# Shaping a nanobody against an IDEAL domain protein

The target is an IDEAL domain-containing protein from Exiguobacterium, or possibly one domain of it. The site lies mainly on loops and a short helix near the middle of its sequence.

Target sequence: MTERKQRFLRRILTYYTLKRRESKWIIDYWLRNDSKLEQVHFVQNAMFAPKAMIITTYGFDADPFLFKKGEVKTTDPEKAYHDIRLTDEPLYIELNFQGMMMDDEYLSLLEENPFRPEVAVEPKLADAAMNFIAATVNRQEEERLVRLIDEALDARDKHRFQSLSDELRIIRSQL

Starting nanobody: DVQLQASGGGSVQAGGSLRLSCVASQNISTIIAMGWYRQVPGSQRERVALIVGTRLFYAGSVEGRFTISRDNAKNSIYLQMNNLKPEDSAVYYCRAFKGDGYWGQGTQVTVSS

Computed backbone of the complex, before any changes:
């Protein structure tokens, strides 16, 4: 795991430019300190975590840098650098770079963010809810279609009922 | 290690539908990213659909026609393929992004004109 994180971070530094140059100090530090890097977790929505960081490269429209520790936030990578050197705590990082969803190594490093509210729900129920939430737009469309189907049934409109039912079948296959 | 078994391929007329299934040997609830890929002989494997946590991504050529979904209780992901076209003919592979990334066996999809 740590070797995969190292390989990935070296590739990021080789092919991307960080929006805040000082963020390189943090990544270089992790590359030299395996025990610290082992506590770095790549996640989506890192700001839900009590200790979190956003690092962004050019080509991606997001905050250049953000570090959070409890209720305290800073956009100064130097302050973050000093904190991570002096502490041994899990750190949850949201790394933003162009093409990240096409990057197989990054996708393989992603972990579930344990601080999202949905994680506290029973795992089986949480999985079902996450699948429905993943299609939030489709869920709203599903609710609209169900209502319209009921209206078509009340109106005895067979043609409209069949059309709406076909649409609903498609939307439900996406959930 | 996660073993993957893809199925559901076959031959279909243009405009038809198929549903591909991929069953994992282990619990997939901790695997954040999973996807479907396809390959035509002589070409590189291309990504068709990806699910990352709650987010869904599709290749432009299949958007609106294909749907990826997952069922963690059944350790499975699916690819519903509607309005199939001859250019969709390929070997389809599923993938779990864990460690070095695991590929499933391919399943052949053939769409006749």
């Amino acid at each position: 795991m740590t070797e995969r994180k190292q390989r990935f971070l070296r590739r990021i530094l080789t092919y991307y430019t960080l929006k805040r140059r000082e963020s390189k100090w943090i990544i270089d530090y992790w590359l030299r300190n395996d025990s610290k890097l082992e506590q770095v977790h790549f996640v989506q929505n890192a700001m839900f975590a009590p200790k979190a960081m956003i690092i962004t490269t050019y080509g991606f429209d997001a905050d250049p840098f953000l570090f959070k520790k409890g209720e305290v936030k800073t956009t100064d990578p130097e302050k973050a650098y000093h904190d991570i050197r002096l502490t041994d705590e899990p750190l949850y990082i949201e790394l933003n770079f162009q093409g990240m969803m096409m990057d197989d190594e990054y996708l393989s490093l992603l972990e579930e963010n344990p601080f999202r509210p949905e994680v506290a729900v029973e795992p089986k129920l949480a999985d079902a809810a996450m699948n429905f939430i993943a299609a939030t737009v489709n869920r709203q469309e599903e609710e609209r279609l169900v209502r319209l189907i009921d209206e078509a049934l009340d109106a005895r409109d067979k043609h409209r009922f069949q059309s709406l039912s076909d649409e609903l079948r498609i939307i439900r296959s996406q959930l | 290690d996660v073993q993957l078994q893809a199925s559901g391929g076959g031959s279909v007329q243009a405009g038809g539908s198929l549903r591909l299934s991929c069953v994992a040997s282990q619990n997939i609830s901790t695997i954040i990213a999973m996807g479907w890929y396809r390959q035509v002989p002589g070409s590189q494997r291309e990504r068709v659909a990806l699910i990352v946590g709650t987010r869904l991504f599709y290749a432009g050529s299949v958007e609106g026609r294909f749907t990826i979904s997952r069922d963690n209780a059944k350790n499975s992901i699916y690819l519903q393929m509607n309005n199939l076209k001859p250019e969709d003919s390929a070997v389809y592979y599923c993938r779990a992004f864990k460690g070095d990334g695991y590929w499933g066996q391919g399943t052949q999809v053939t769409v006749s004109s």

Every structure and binding outcome here is computed, and none comes from an experiment. Residues are numbered sequentially along each chain, without an antibody numbering scheme, and all mutations are in the binder.

## The three CDR loops

What does S29→Q do in CDR1?

Result: Predicted affinity decreases, so the starting design remains the reference, the best design so far. Serine grazes target E112, whereas the longer glutamine finds no steady partner and the binder shifts.

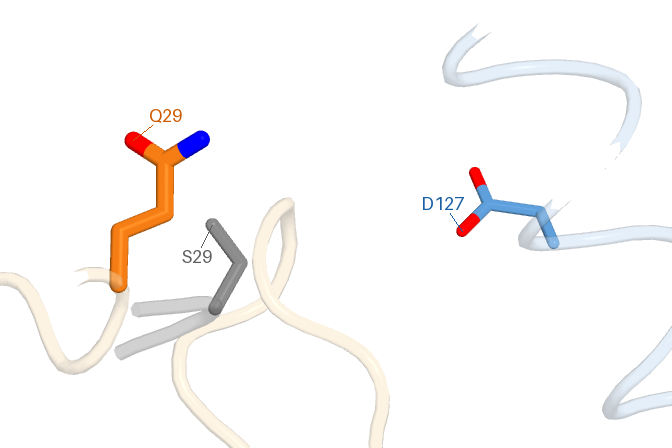
S29→Q near target D127, with the old side chain gray, the new one orange and target residues blue. In every panel, a dashed line is a polar contact in that particular model; the text follows the consensus of the predictions, so the two can differ.

How about V52→M + G99→N, in CDR2 and CDR3?

Result: The pair is predicted to boost binding and becomes the reference. The binder adopts a different pose. Valine rested against target M101 alone, while the longer, flexible methionine also reaches Q44 and M100. Glycine only brushed target R4 and S108, while N99 forms a backbone-to-backbone hydrogen bond with target L110. Either mutation, or both, could be responsible.

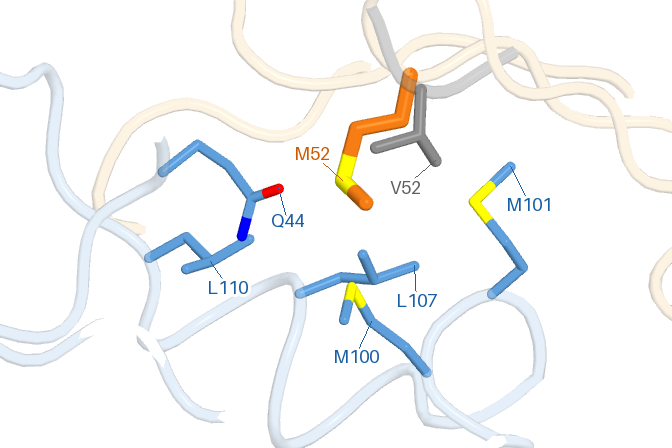
V52→M with target Q44, M100, M101, L107 and L110.

What if F57→R puts a charge into CDR2?

Result: Predicted affinity is essentially unchanged, and F57 stays. Phenylalanine lies against target M101 and M102. Arginine keeps M101, loses M102 and forms a salt bridge with target E167, so the gain may offset the loss.

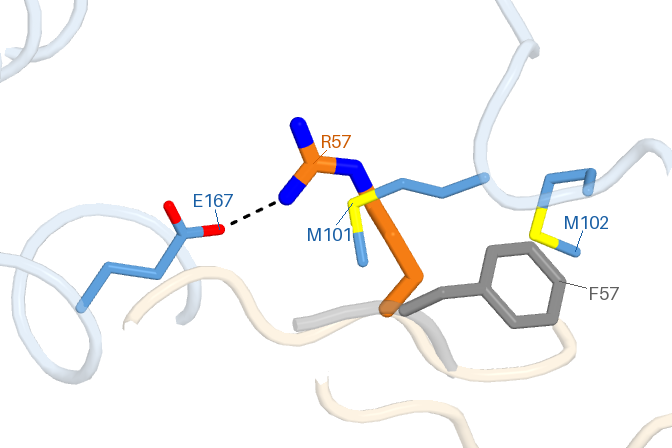
F57→R with target M101, M102 and E167.

How does F97→L, exchanging one hydrophobic residue for another in CDR3, fare?

Result: It is predicted to diminish binding sharply, and F97 is retained. The ring lies against target D104, L107 and S108, while the leucine mutant cannot be placed reliably on the target. This helical surface probably needs a broad, flat partner.

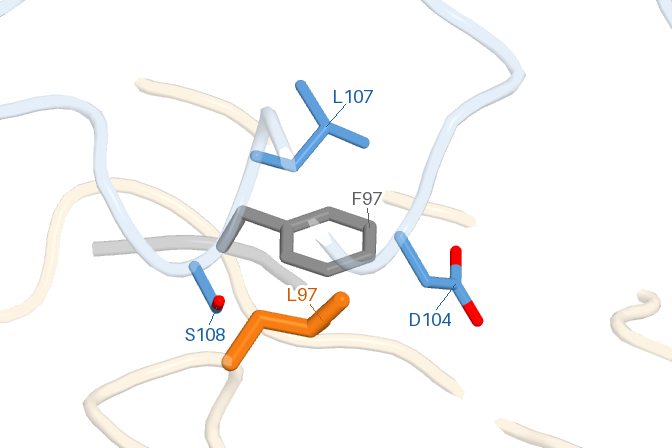
F97→L with target D104, L107 and S108.

What follows from L50→I + G101→H, in CDR2 and CDR3?

Result: Predicted affinity decreases, and neither mutation is kept. Either side chain at binder position 50 meets target M101, but histidine loses glycine's faint contact with target S108. The shifted binder gains packing elsewhere, yet its Y37 leaves target D104 and its D100 loses a backbone hydrogen bond to target S108. Glycine's flexibility may help CDR3 settle, though this mutant cannot separate the two changes.

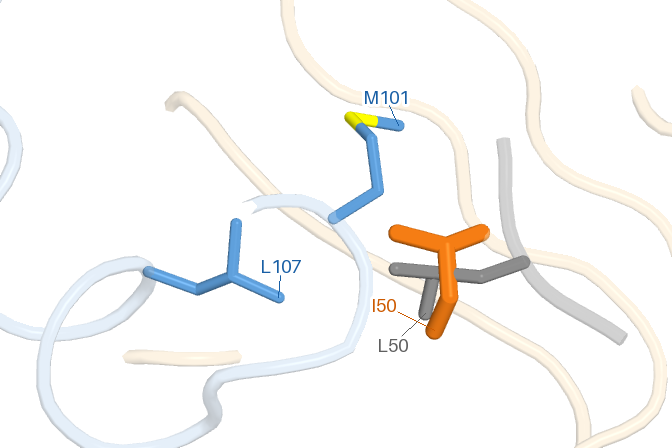
L50→I with target M101 and L107.

## CDR1 and its partner loops

What happens with S29→L + F57→Y, in CDR1 and CDR2?

Result: Predicted affinity increases, and both mutations enter the reference. Serine had no steady contact, whereas leucine finds a hydrophobic partner in target M130. Tyrosine preserves the ring's contacts with target M101 and M102. The pose also shifts, bringing binder T54 to target E141 and I171. The leucine contact is a plausible contributor, but its share is not isolated.

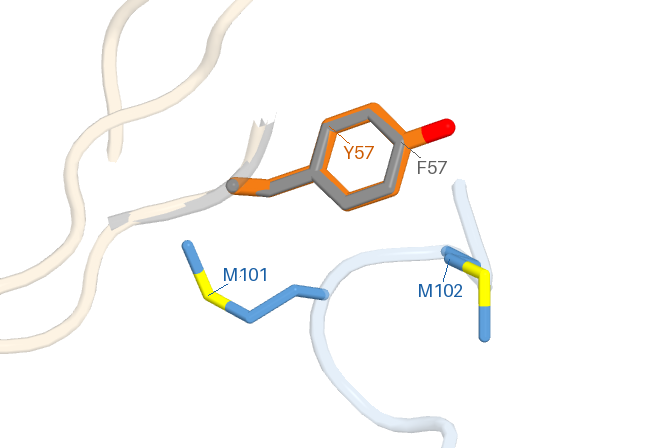
F57→Y with target M101 and M102.

What comes of trimming one carbon from CDR1 with I32→V?

Result: The mutation is predicted to boost binding and is carried forward. Valine touches target L110 and E111, just as isoleucine did. The binder resettles, its L50 reaching target L107 while its T54 leaves target E141 and I171. A smaller side chain may let the loop seat better.

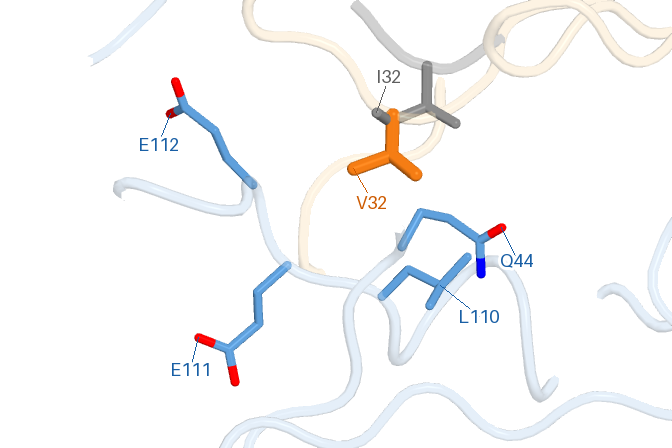
I32→V with target Q44, L110, E111 and E112.

And a similar trim nearby, T30→S?

Result: Predicted affinity holds about level, so T30 stays. Threonine rests on target E112, which serine only grazes. The extra methyl group seems to contribute little.

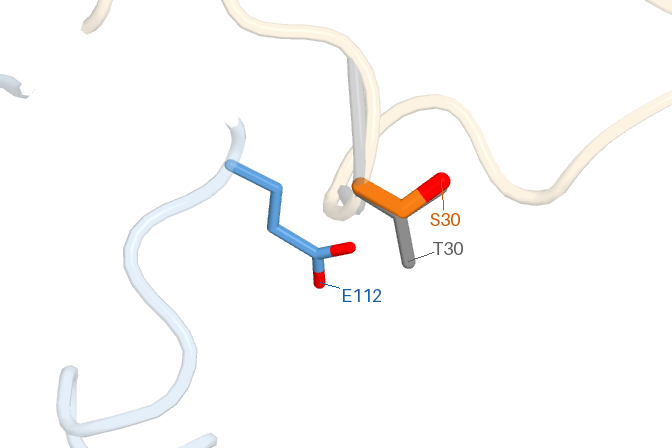
T30→S with target E112.

Where does L29→V + R95→S, in CDR1 and CDR3, lead?

Result: Predicted affinity decreases steeply, and the reference stands. L29 meets target M130 and hydrogen-bonds through its backbone to target R116, while binder R95 forms a salt bridge with target D104. The mutant has no dependable pose. Serine cannot supply that charge pairing, a likely cause, although shortening L29 may also matter.

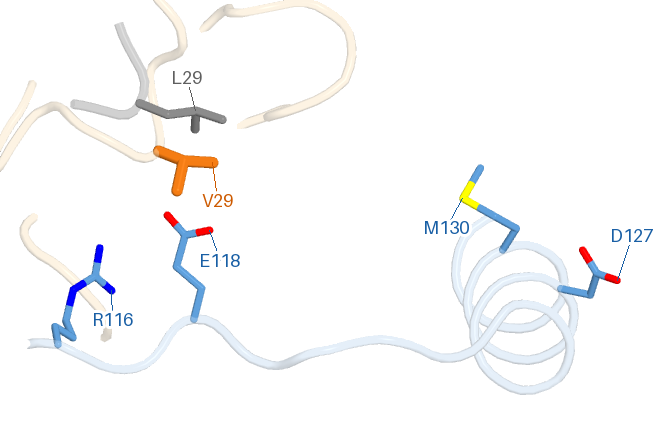
L29→V with target R116, E118, D127 and M130.

What about L29→D + R55→I, in CDR1 and CDR2?

Result: This pair is predicted to diminish binding greatly and is dropped. Aspartate loses leucine's contact with target M130 and the hydrogen bond to R116, which it now only skims. Isoleucine, like arginine, meets target M101, but binder Y57 loses that contact as the pose shifts. New framework hydrogen bonds do not compensate. A charge may suit position 29 poorly, though either mutation could contribute.

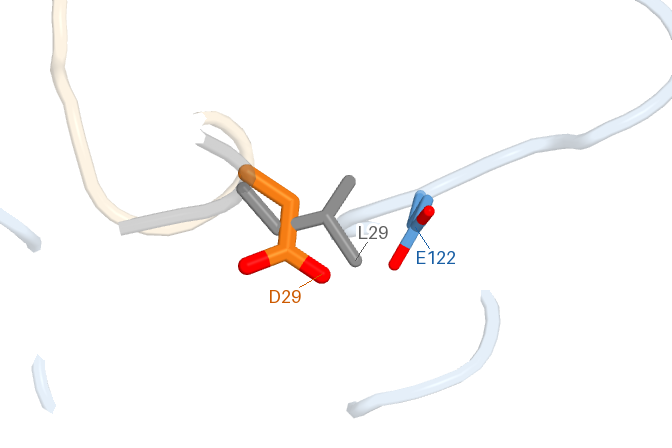
L29→D with target E122.

## CDR2 and CDR1 around the central patch

What does an aromatic ring do in CDR2, with I51→F?

Result: Predicted affinity hardly moves, and I51 remains. Isoleucine has no steady target contact, and phenylalanine only brushes target M101. In the shifted pose, binder R47 and R55 gain contacts with target M101 and F60 respectively, while binder L50 loses target L107, perhaps an even trade.

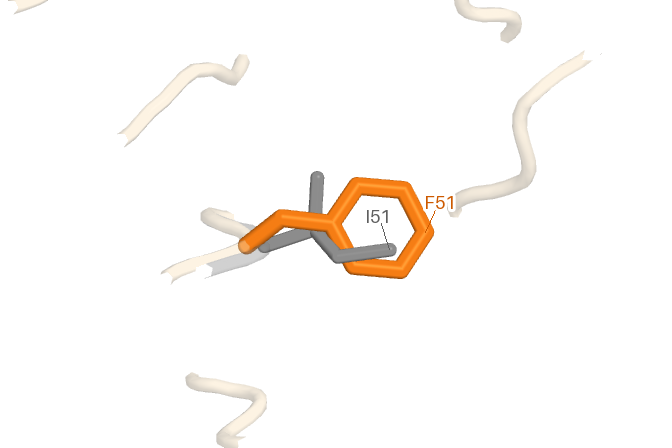
I51→F, with no target residue close enough to draw.

How does CDR1 respond to V32→P?

Result: Predicted affinity increases, making this mutant the reference. Proline meets the same target residues as valine, L110 and E111, so the contacts do not explain the gain. Its ring restricts the backbone and may hold the loop in a suitable shape.

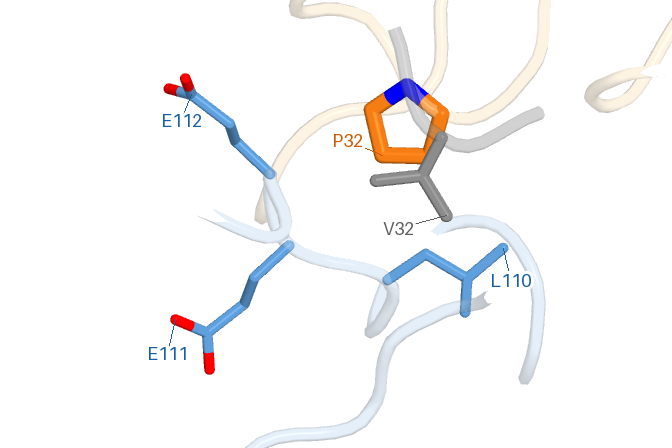
V32→P with target L110, E111 and E112.

What if L56→G removes a CDR2 side chain?

Result: The change is predicted to diminish binding severely, so L56 is kept. Leucine only skims target M101 and E167, and glycine has no steady contact. The neighbors lose more as the pose shifts: binder M52, R55 and Y57 part from target M100, M101 and M102 respectively, although binder L29 gains target V119. Leucine probably supports a loop shape that flexible glycine cannot maintain.

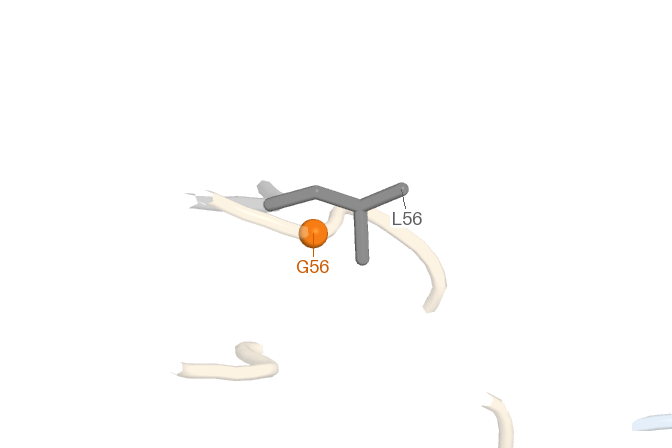
L56→G, with no target residue close enough to draw.

What does CDR2's L50→I do on its own?

Result: Predicted affinity is much the same, and L50 stays. Both isomers contact target M101 and L107, although binder F97 loses its contact with target D104. This points toward G101→H as the problem in the earlier pair, tentatively, because the reference has since changed.

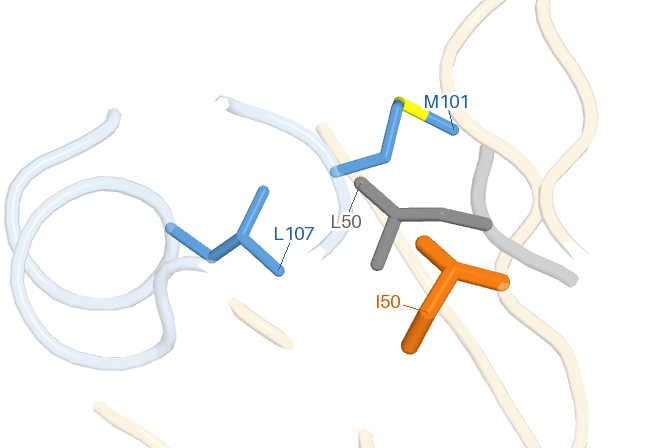
L50→I with target M101 and L107.

How does L29→E + L50→F, in CDR1 and CDR2, compare?

Result: Predicted affinity decreases, and neither is adopted. Glutamate gives up leucine's packing with target M130 and its hydrogen bond to R116, merely grazing R116 and P123. Phenylalanine keeps target L107 but loses M101. The shifted binder gains a hydrogen bond from N72 to target D127, while its Y37 leaves target D104. The charge, the bulk or both may be at fault.

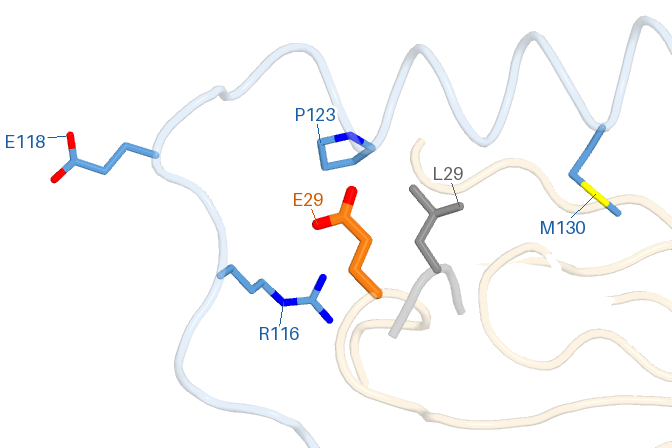
L29→E with target R116, E118, P123 and M130.

## The whole interface

The best design carries S29→L + I32→P + V52→M + F57→Y + G99→N. Its predicted affinity is far above that of the start, and its interface is modelled with confidence.

Final nanobody: DVQLQASGGGSVQAGGSLRLSCVASQNILTIPAMGWYRQVPGSQRERVALIMGTRLYYAGSVEGRFTISRDNAKNSIYLQMNNLKPEDSAVYYCRAFKNDGYWGQGTQVTVSS

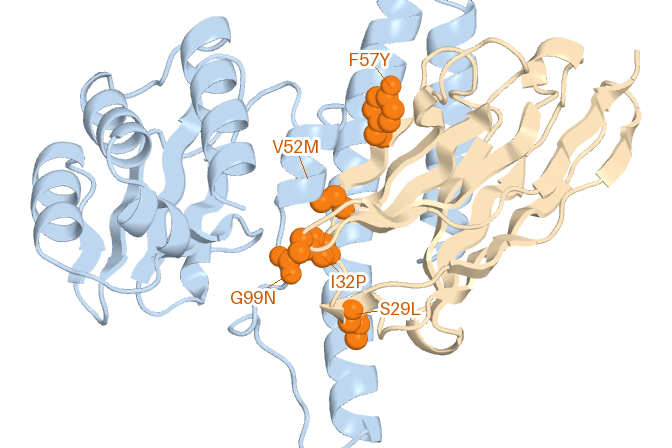
The final complex, with the target pale blue, the binder pale orange and side chains that differ from the start as orange spheres.

So what does this target want? The predictions favor hydrophobic cover over target M100, M101, M102 and L107, supplied by leucine or isoleucine at binder position 50, methionine at 52 and tyrosine at 57. On the target's short helix, they favor the binder's aromatic F97, with R95, R47 and Y37 as charged or polar partners for target D104. Binder N99 and D100 add backbone hydrogen bonds to target L110 and S108. In CDR1, they favor a compact residue at 32, proline above the others tried, and leucine at 29 against target M130. The gains at 29, 52, 57 and 99 are seen only in pairs.

The predictions argue against replacing the F97 ring with leucine, or placing glycine at 56 or glutamine at 29. Less certainly, since the evidence comes from paired mutations, they also disfavor acidic residues at 29, losing R95, phenylalanine at 50 and histidine at binder position 101.